Client: The target is the archaeal DNA-directed RNA polymerase subunit H: MADYNVLEHDHVPEHHLVEKKDEGRILKQYSVGKDQLPKIRKSDPCIKILEEILGADIEEGRLVRIVRTHSVSGVSVAYRVIVRG

The starting nanobody, numbered sequentially like the target, is: QVQLVESGGGPVEAGGSLRLSCAASGRTSDTKAYAWFRQAPGKEREFLSVLYWRSGITSIADSVKGRFTMSRDPAKITVYLQMNGLKPEDTAVYYCAAGNELPIGARTWEEYVDDWGQGTQVTVSS

Computed backbone of the complex, before any changes:
Amino acid sequence: MADYNVLEHDHVPEHHLVEKKDEGRILKQYSVGKDQLPKIRKSDPCIKILEEILGADIEEGRLVRIVRTHSVSGVSVAYRVIVRG
Amino acid sequence: QVQLVESGGGPVEAGGSLRLSCAASGRTSDTKAYAWFRQAPGKEREFLSVLYWRSGITSIADSVKGRFTMSRDPAKITVYLQMNGLKPEDTAVYYCAAGNELPIGARTWEEYVDDWGQGTQVTVSS
């Protein structure tokens, strides 16, 4: 069993689908290509929820922005690329 | 920018019903969700309901579940808040809101509002 106990469930971090028109700006801002970013599977529950509320399939290769709010360190932002799976 | 114009507010007797409307115009193609909030005198703004535009899925705050219902007319880019069984504590300014992002797991919807309406007053008399 992982150290983090499944009987206590913290708030799931925010997941945002990045608009296609903004992807290039974000990749340029961080000086990375999509191949250098962590991945998230299309089957991930957070991606399935995003597809449901969007009312459409989200294609592979799209960026997801993940936002965590920490009580001490403030807000952190990470990006992942949606991949098959 | 999206312009939001609320209407349908006014005085109503306790136990009555009102239907609020919010007409959206401007650059609405970027809007992913519309929401209703209210603010009673001396209180913080309260989230009531959200409608995710493309799917039509709605979510209602527990405090008003069973009495309030959110809906839309996609042809007019208009959202509605049907309010039934109104009580004096429902007296508030009601705000329409629009958001360009679809966050899941957000702590508060207010953080993701991009555009606000000016509000419409609802006054419920006993």
């Amino acid at each position: 069993m992982a150290d983090y106990n499944v009987l206590e469930h913290d708030h799931v971090p925010e997941h945002h689908l990045v608009e296609k028109k903004d992807e290039g700006r974000i990749l340029k801002q961080y000086s990375v290509g999509k191949d250098q970013l962590p991945k998230i599977r299309k089957s991930d529950p957070c991606i399935k929820i995003l597809e449901e509320i969007l009312g459409a399939d989200i294609e592979e290769g799209r960026l997801v922005r993940i936002v965590r709010t920490h009580s001490v360190s403030g807000v952190s932002v990470a990006y992942r690329v949606i991949v098959r799976g | 920018q999206v312009q939001l114009v609320e209407s349908g507010g006014g005085p109503v007797e306790a136990g009555g019903s009102l239907r609020l409307s919010c007409a959206a115009s401007g650059r609405t193609s970027d809007t992913k969700a519309y929401a209703w909030f209210r603010q009673a005198p001396g209180k913080e703004r309260e989230f009531l309901s959200v409608l995710y535009w493309r799917s039509g899925i709605t979510s209602i705050a527990d405090s008003v579940k069973g009495r309030f219902t959110m809906s839309r007319d996609p042809a007019k880019i208009t959202v509605y808040l049907q309010m039934n069984g109104l009580k004096p504590e429902d007296t508030a300014v009601y705000y329409c809101a629009a958001g360009n992002e679809l966050p899941i797991g957000a702590r508060t919807w207010e953080e993701y509002v991009d555009d606000w309406g000016q509000g419409t007053q609802v006054t419920v008399s006993s």

Consultant: Every structure and effect here is computed from a predicted interface, not measured.

Client: The first step is P103I with T108N in the binder's CDR3. The starting design has no reliable pose, so neither old residue has known contacts. Would this pair be considered affinity-maturing?

Consultant: Yes, predicted affinity rises sharply, and this becomes the working design. I103 rests against target H16, while N108 finds no lasting partner. Replacing proline frees a backbone NH and may help the loop lie along the target's strand, but neither edit can be credited alone.

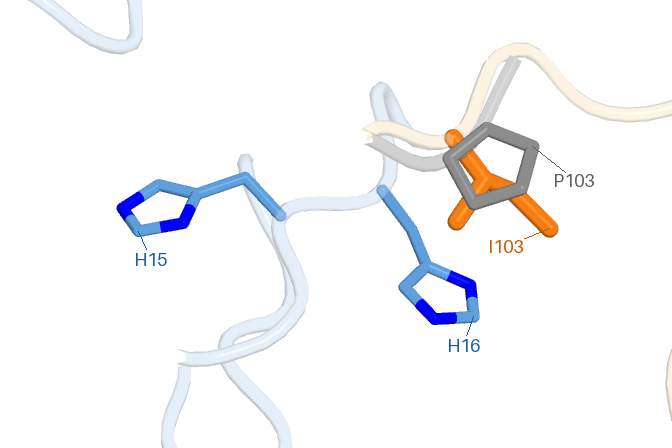
P103I beside target H15 and H16, with the old side chain gray, the new one orange and the target blue. The close-ups each come from a single predicted structure, whose polar contacts are dashed; the text follows the consensus of the predictions, so the two can differ.

Client: Should G99F be considered a gain-of-binding variant? This CDR3 glycine makes no consistent target contact.

Consultant: Yes, it gains predicted binding and is carried forward. F99 makes none either, so contacts don't explain it. Perhaps the larger residue steadies the loop.

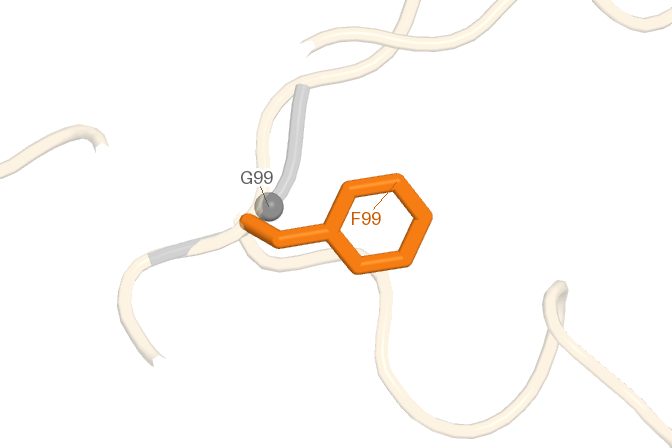
G99F, with no target residue near enough to draw.

Client: T31 in CDR1 also lacks a stable partner. Does T31V push affinity up or down?

Consultant: Neither direction, the prediction suggests, so T31 stays. V31 remains off the interface, and binder R107 loses its backbone hydrogen bond to target E14 at no apparent cost.

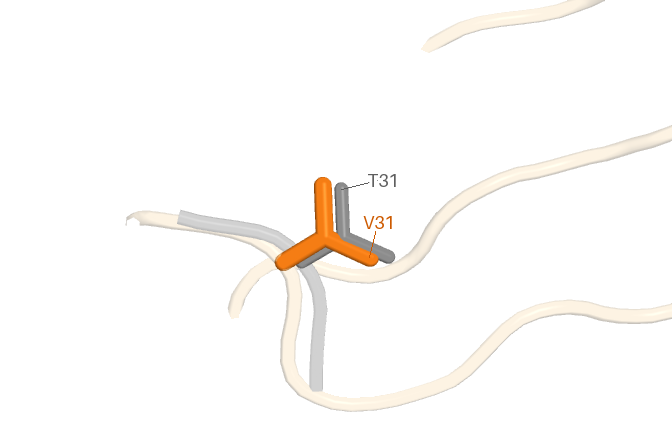
T31V, with no target residue within drawing range.

Client: In the working design, R107 in CDR3 still has that bond. What does R107S do to the interaction?

Consultant: Nothing notable; the modelled interaction holds, and the edit is left out. S107 only grazes target E14, while binder L102 and I104 pick up target L50 and I53 respectively. Arginine seems dispensable here.

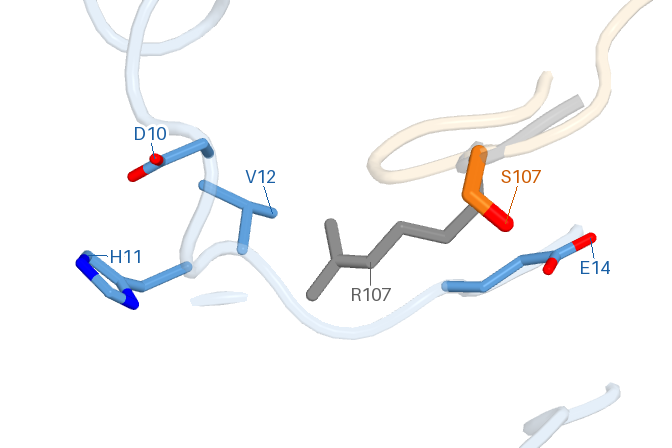
R107S near target D10, H11, V12 and E14.

Client: Next come Y52F and E101D. Y52 in CDR2 leans on target I53. E101 in CDR3 hydrogen-bonds to target H16 and forms a salt bridge with R65, though it lies near the like-charged D22. Would these edits mature affinity?

Consultant: No, they erode predicted affinity severely and are discarded. F52 keeps its contact, but D101 loses both bonds and sits near the target's acidic E19 and D22. Aspartate is probably too short to reach its partners, though Y52F may contribute. Binder L102 and I104 again reach L50 and I53, without rescuing it.

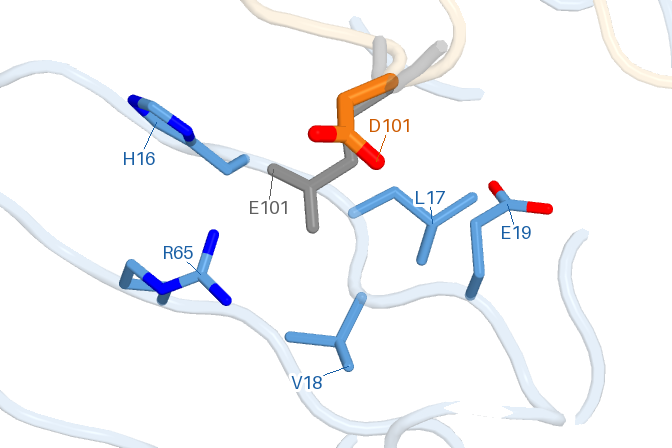
E101D among target H16, L17, V18, E19 and R65.

Client: Is S55T with R107I a gain-of-binding variant? S55 in CDR2 contacts target I53 and hydrogen-bonds to its backbone; R107 has its backbone bond to target E14.

Consultant: Yes, it gains computed binding and becomes the working design. T55 keeps the hydrogen bond and also packs against target L54, plausibly through its added methyl. I107 just brushes E14, while binder L102 gains target L50 and binder I104 gains V12. Either edit could be responsible.

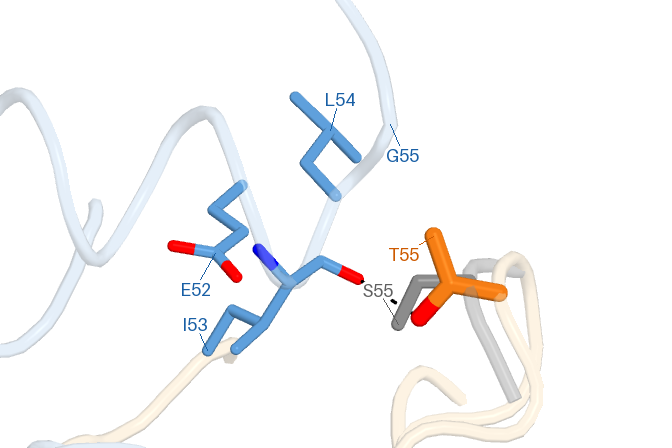
S55T beside target E52, I53, L54 and G55.

Client: A106 in CDR3 only skims target E14. I'd welcome your opinion on whether A106G pushes affinity up or down.

Consultant: Down, in the prediction, so A106 stays. G106 forms a backbone-to-backbone hydrogen bond with target V12, but the newly gained L102 and I104 contacts disappear. Glycine's flexibility may let the loop slip from its hydrophobic seat.

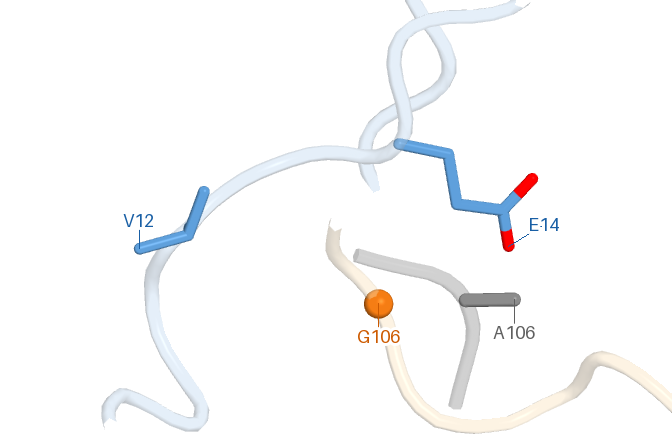
A106G near target V12 and E14.

Client: T55 has its hydrogen bond and packing at target I53 and L54. L102 in CDR3 pairs backbones with target L17 and nestles among L17, L50, I53 and L54. Say what T55G with L102F does to the interaction.

Consultant: It greatly loosens the predicted interaction, so neither is kept. G55 loses the hydrogen bond and most of its packing. F102 retains the backbone pairing but misses L50, perhaps because a flat ring fits this patch poorly. Either could be the main cost, and a new salt bridge from binder K65 to target E8 doesn't compensate.

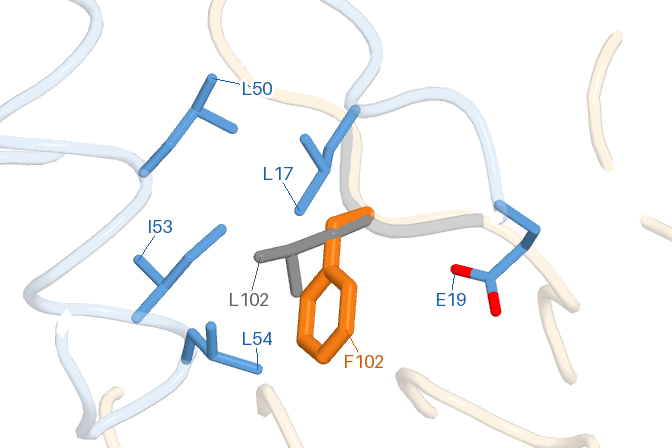
L102F among target L17, E19, L50, I53 and L54.

Client: In CDR3, N100 lightly touches target E19, as I107 does E14. Would N100K with I107Y be affinity-maturing?

Consultant: No, expected affinity erodes, and the working design stands. K100 forms no salt bridge with E19. Y107 restores a backbone hydrogen bond to E14, but binder I104 leaves target V12. That lost packing may matter more, whichever edit causes it.

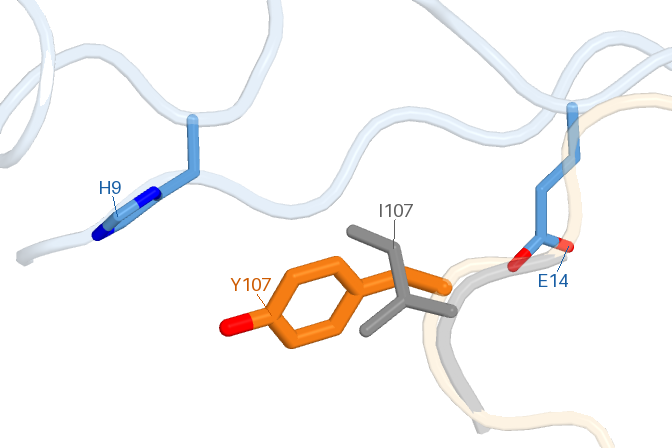
I107Y near target H9 and E14.

Client: K32 in CDR1 forms a salt bridge with target E19, and G105 in CDR3 brushes target V12, P13 and E14. Should K32L with G105W count as a gain of binding?

Consultant: No, it loses a great deal of predicted binding and is dropped. L32 gives up the bridge and merely grazes target L54. W105 hydrogen-bonds to the backbones of target N5 and V6 and packs against V6, H9, V12, H15, C46 and I49. Other contacts form too, but binder I57, L102 and I104 lose their packing on target E52, L17 and V12 respectively. The bulky ring may displace the binder, though the missing bridge could hurt as well.

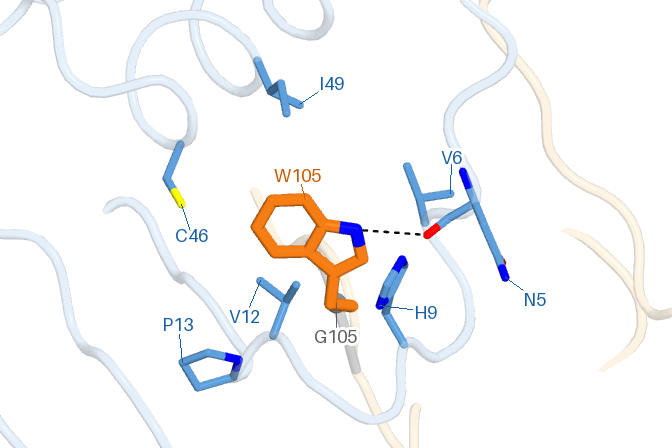
G105W among target N5, V6, H9, V12, P13, C46 and I49.

Client: N108 in CDR3 has no regular target contact. Which way does N108I push affinity?

Consultant: Steeply down, by the prediction, so N108 remains. I108 hardly meets target E14. Binder W109 takes over E14 from binder Y112, and I104 shifts from target V12 to V6. That suggests position 108 shapes the loop from outside the interface.

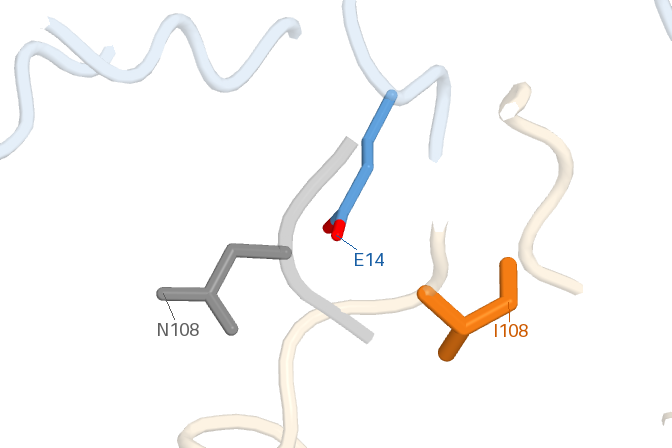
N108I near target E14, with the old binder overlaid on the new pose.

Client: I103 lies against target H16, and A106 skims E14. What does I103A with A106G do to the interaction?

Consultant: It loosens the modelled interaction and is set aside. A103 still meets H16, G106 again bonds to the V12 backbone, and binder I107 settles against E14. However, binder L102 and I104 lose their packing on target L17 and V12. A106G alone was already unfavorable, so I103A can't clearly be blamed.

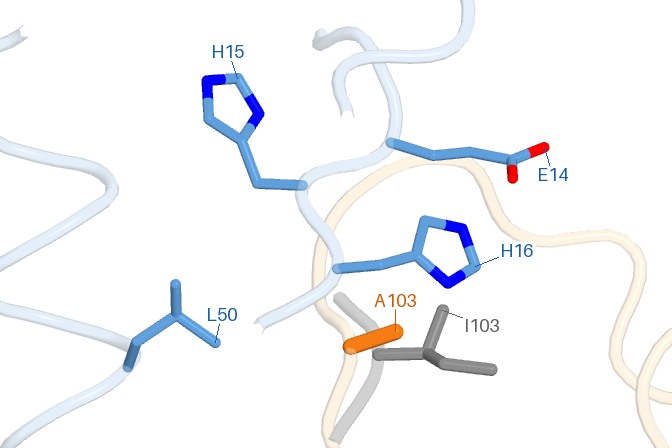
I103A near target E14, H15, H16 and L50.

Client: Would L102Y with I103V mature affinity? L102 pairs with target L17 and fills the patch it forms with L50, I53 and L54, while I103 covers H16.

Consultant: No, predicted affinity erodes badly, and both are rejected. V103 keeps H16, and Y102 keeps the backbone pairing but, like phenylalanine, misses L50. Binder I57 and I104 also lose target I53 and V12. An aromatic misfit seems likely, although neither ring appears as a lone edit.

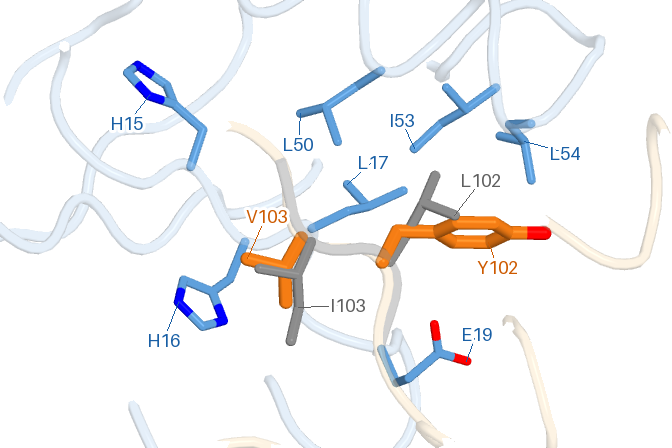
L102Y and I103V beside target H15, H16, L17, E19, L50, I53 and L54.

Client: T58 in CDR2 has no persistent target contact. Is T58V a gain-of-binding variant?

Consultant: No, computed binding is neutral, so T58 stays. V58 also remains clear of the target, which probably explains the tolerance, and binder A106 moves against target E14.

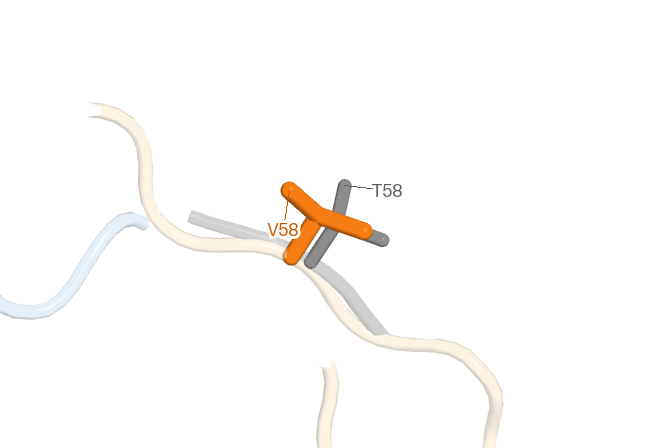
T58V, with no target residue close enough to show.

Client: Its neighbor S59 likewise has no steady partner. Does S59T move affinity up or down?

Consultant: Neither direction, it seems from the prediction, and it isn't adopted. T59 finds no partner either. Binder E111 approaches the like-charged target E14 without evident penalty.

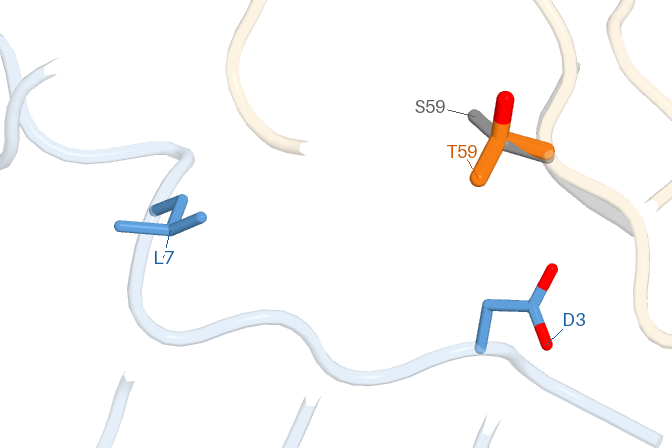
S59T near target D3 and L7.

Client: Say what I103R with I107G does to the interaction. I103 rests on target H16, and I107 brushes E14.

Consultant: It loosens the predicted interaction, so both isoleucines stay. R103 retains H16 and adds packing and a salt bridge with E14, which G107 scarcely touches. Binder N108 also hydrogen-bonds to E14, among other new contacts, but L102 and I104 lose their packing on target L17 and V12. The polar gains apparently cannot repay those hydrophobic losses, which either edit might cause.

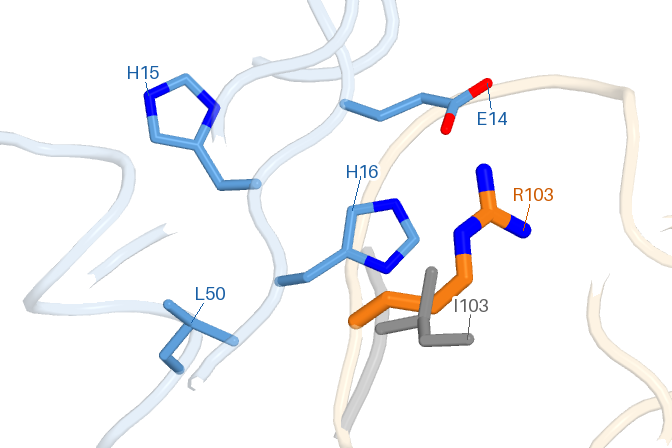
I103R near target E14, H15, H16 and L50.

Client: Would S59F be affinity-maturing, starting from that same uncontacted CDR2 serine?

Consultant: No, predicted affinity stays flat, and S59 is retained. F59 reaches target Y4, and binder A106 packs against E14. Contact with the target's N-terminal end seems to add little.

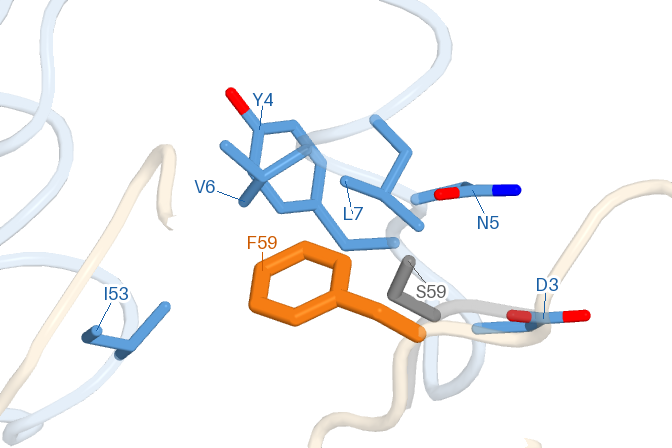
S59F near target D3, Y4, N5, V6, L7 and I53.

Client: In CDR3, I104 pairs backbones with target H15 and sits among V12, H15, C46, I49 and L50. Y112 hydrogen-bonds to target E14 and lies against E14 and H16. Should I104M with Y112M be considered a gain of binding?

Consultant: No, it loses predicted binding heavily and is not kept. M104 holds its contacts except V12, while M112 keeps only H16. Binder T55 loses its packing on target I53, though A106 gains E14. Isoleucine's branched shape and tyrosine's hydroxyl may both matter, but their shares can't be separated.

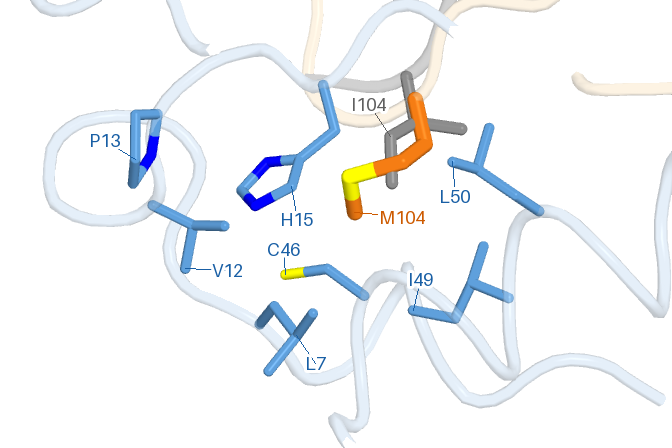
I104M among target L7, V12, P13, H15, C46, I49 and L50.

Client: Which design is best overall?

Consultant: The working design carrying S55T, G99F, P103I, R107I and T108N. It has a confident modelled interface and is predicted to bind far better than the start: QVQLVESGGGPVEAGGSLRLSCAASGRTSDTKAYAWFRQAPGKEREFLSVLYWRTGITSIADSVKGRFTMSRDPAKITVYLQMNGLKPEDTAVYYCAAFNELIIGAINWEEYVDDWGQGTQVTVSS

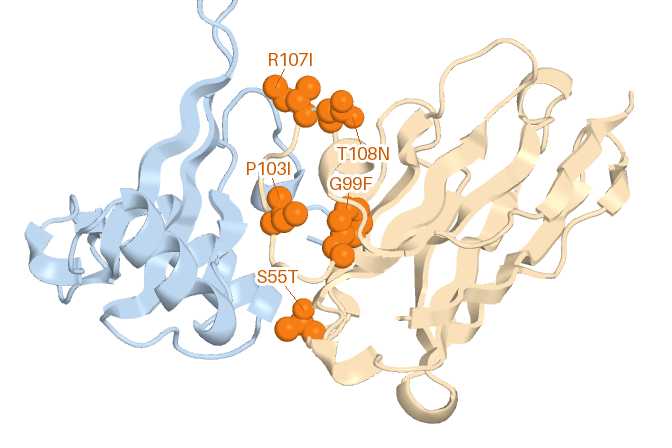
The final complex, with the target pale blue, the binder pale orange and side chains differing from the start as orange spheres.

Client: What does this target want from a binder?

Consultant: The predictions favor a CDR3 that pairs backbones with the target's strand at H15 and L17 and presses branched aliphatic side chains onto the adjoining helix. That means binder L102 against target L17, L50, I53 and L54, I103 over H16, and I104 among V12, C46, I49 and L50. CDR2 covers the helix end around target E52 to L54 with binder Y52, R54, T55 and I57, where threonine supplies both a hydrogen bond and packing.

Around that core, they favor a lysine at binder position 32 for target E19, a full-length glutamate at 101 for H16 and R65, and a tyrosine at 112 for E14, although these preferences come from paired edits. F99, A106 and N108 appear to support the loop, while positions 31, 58 and 59 offer little.

They argue against glycine at 106 and isoleucine at 108 and, less certainly, rings at 102 and bulk at 105. Above all, they disfavor trading the packing of binder L102 and I104 for new contacts at the edges.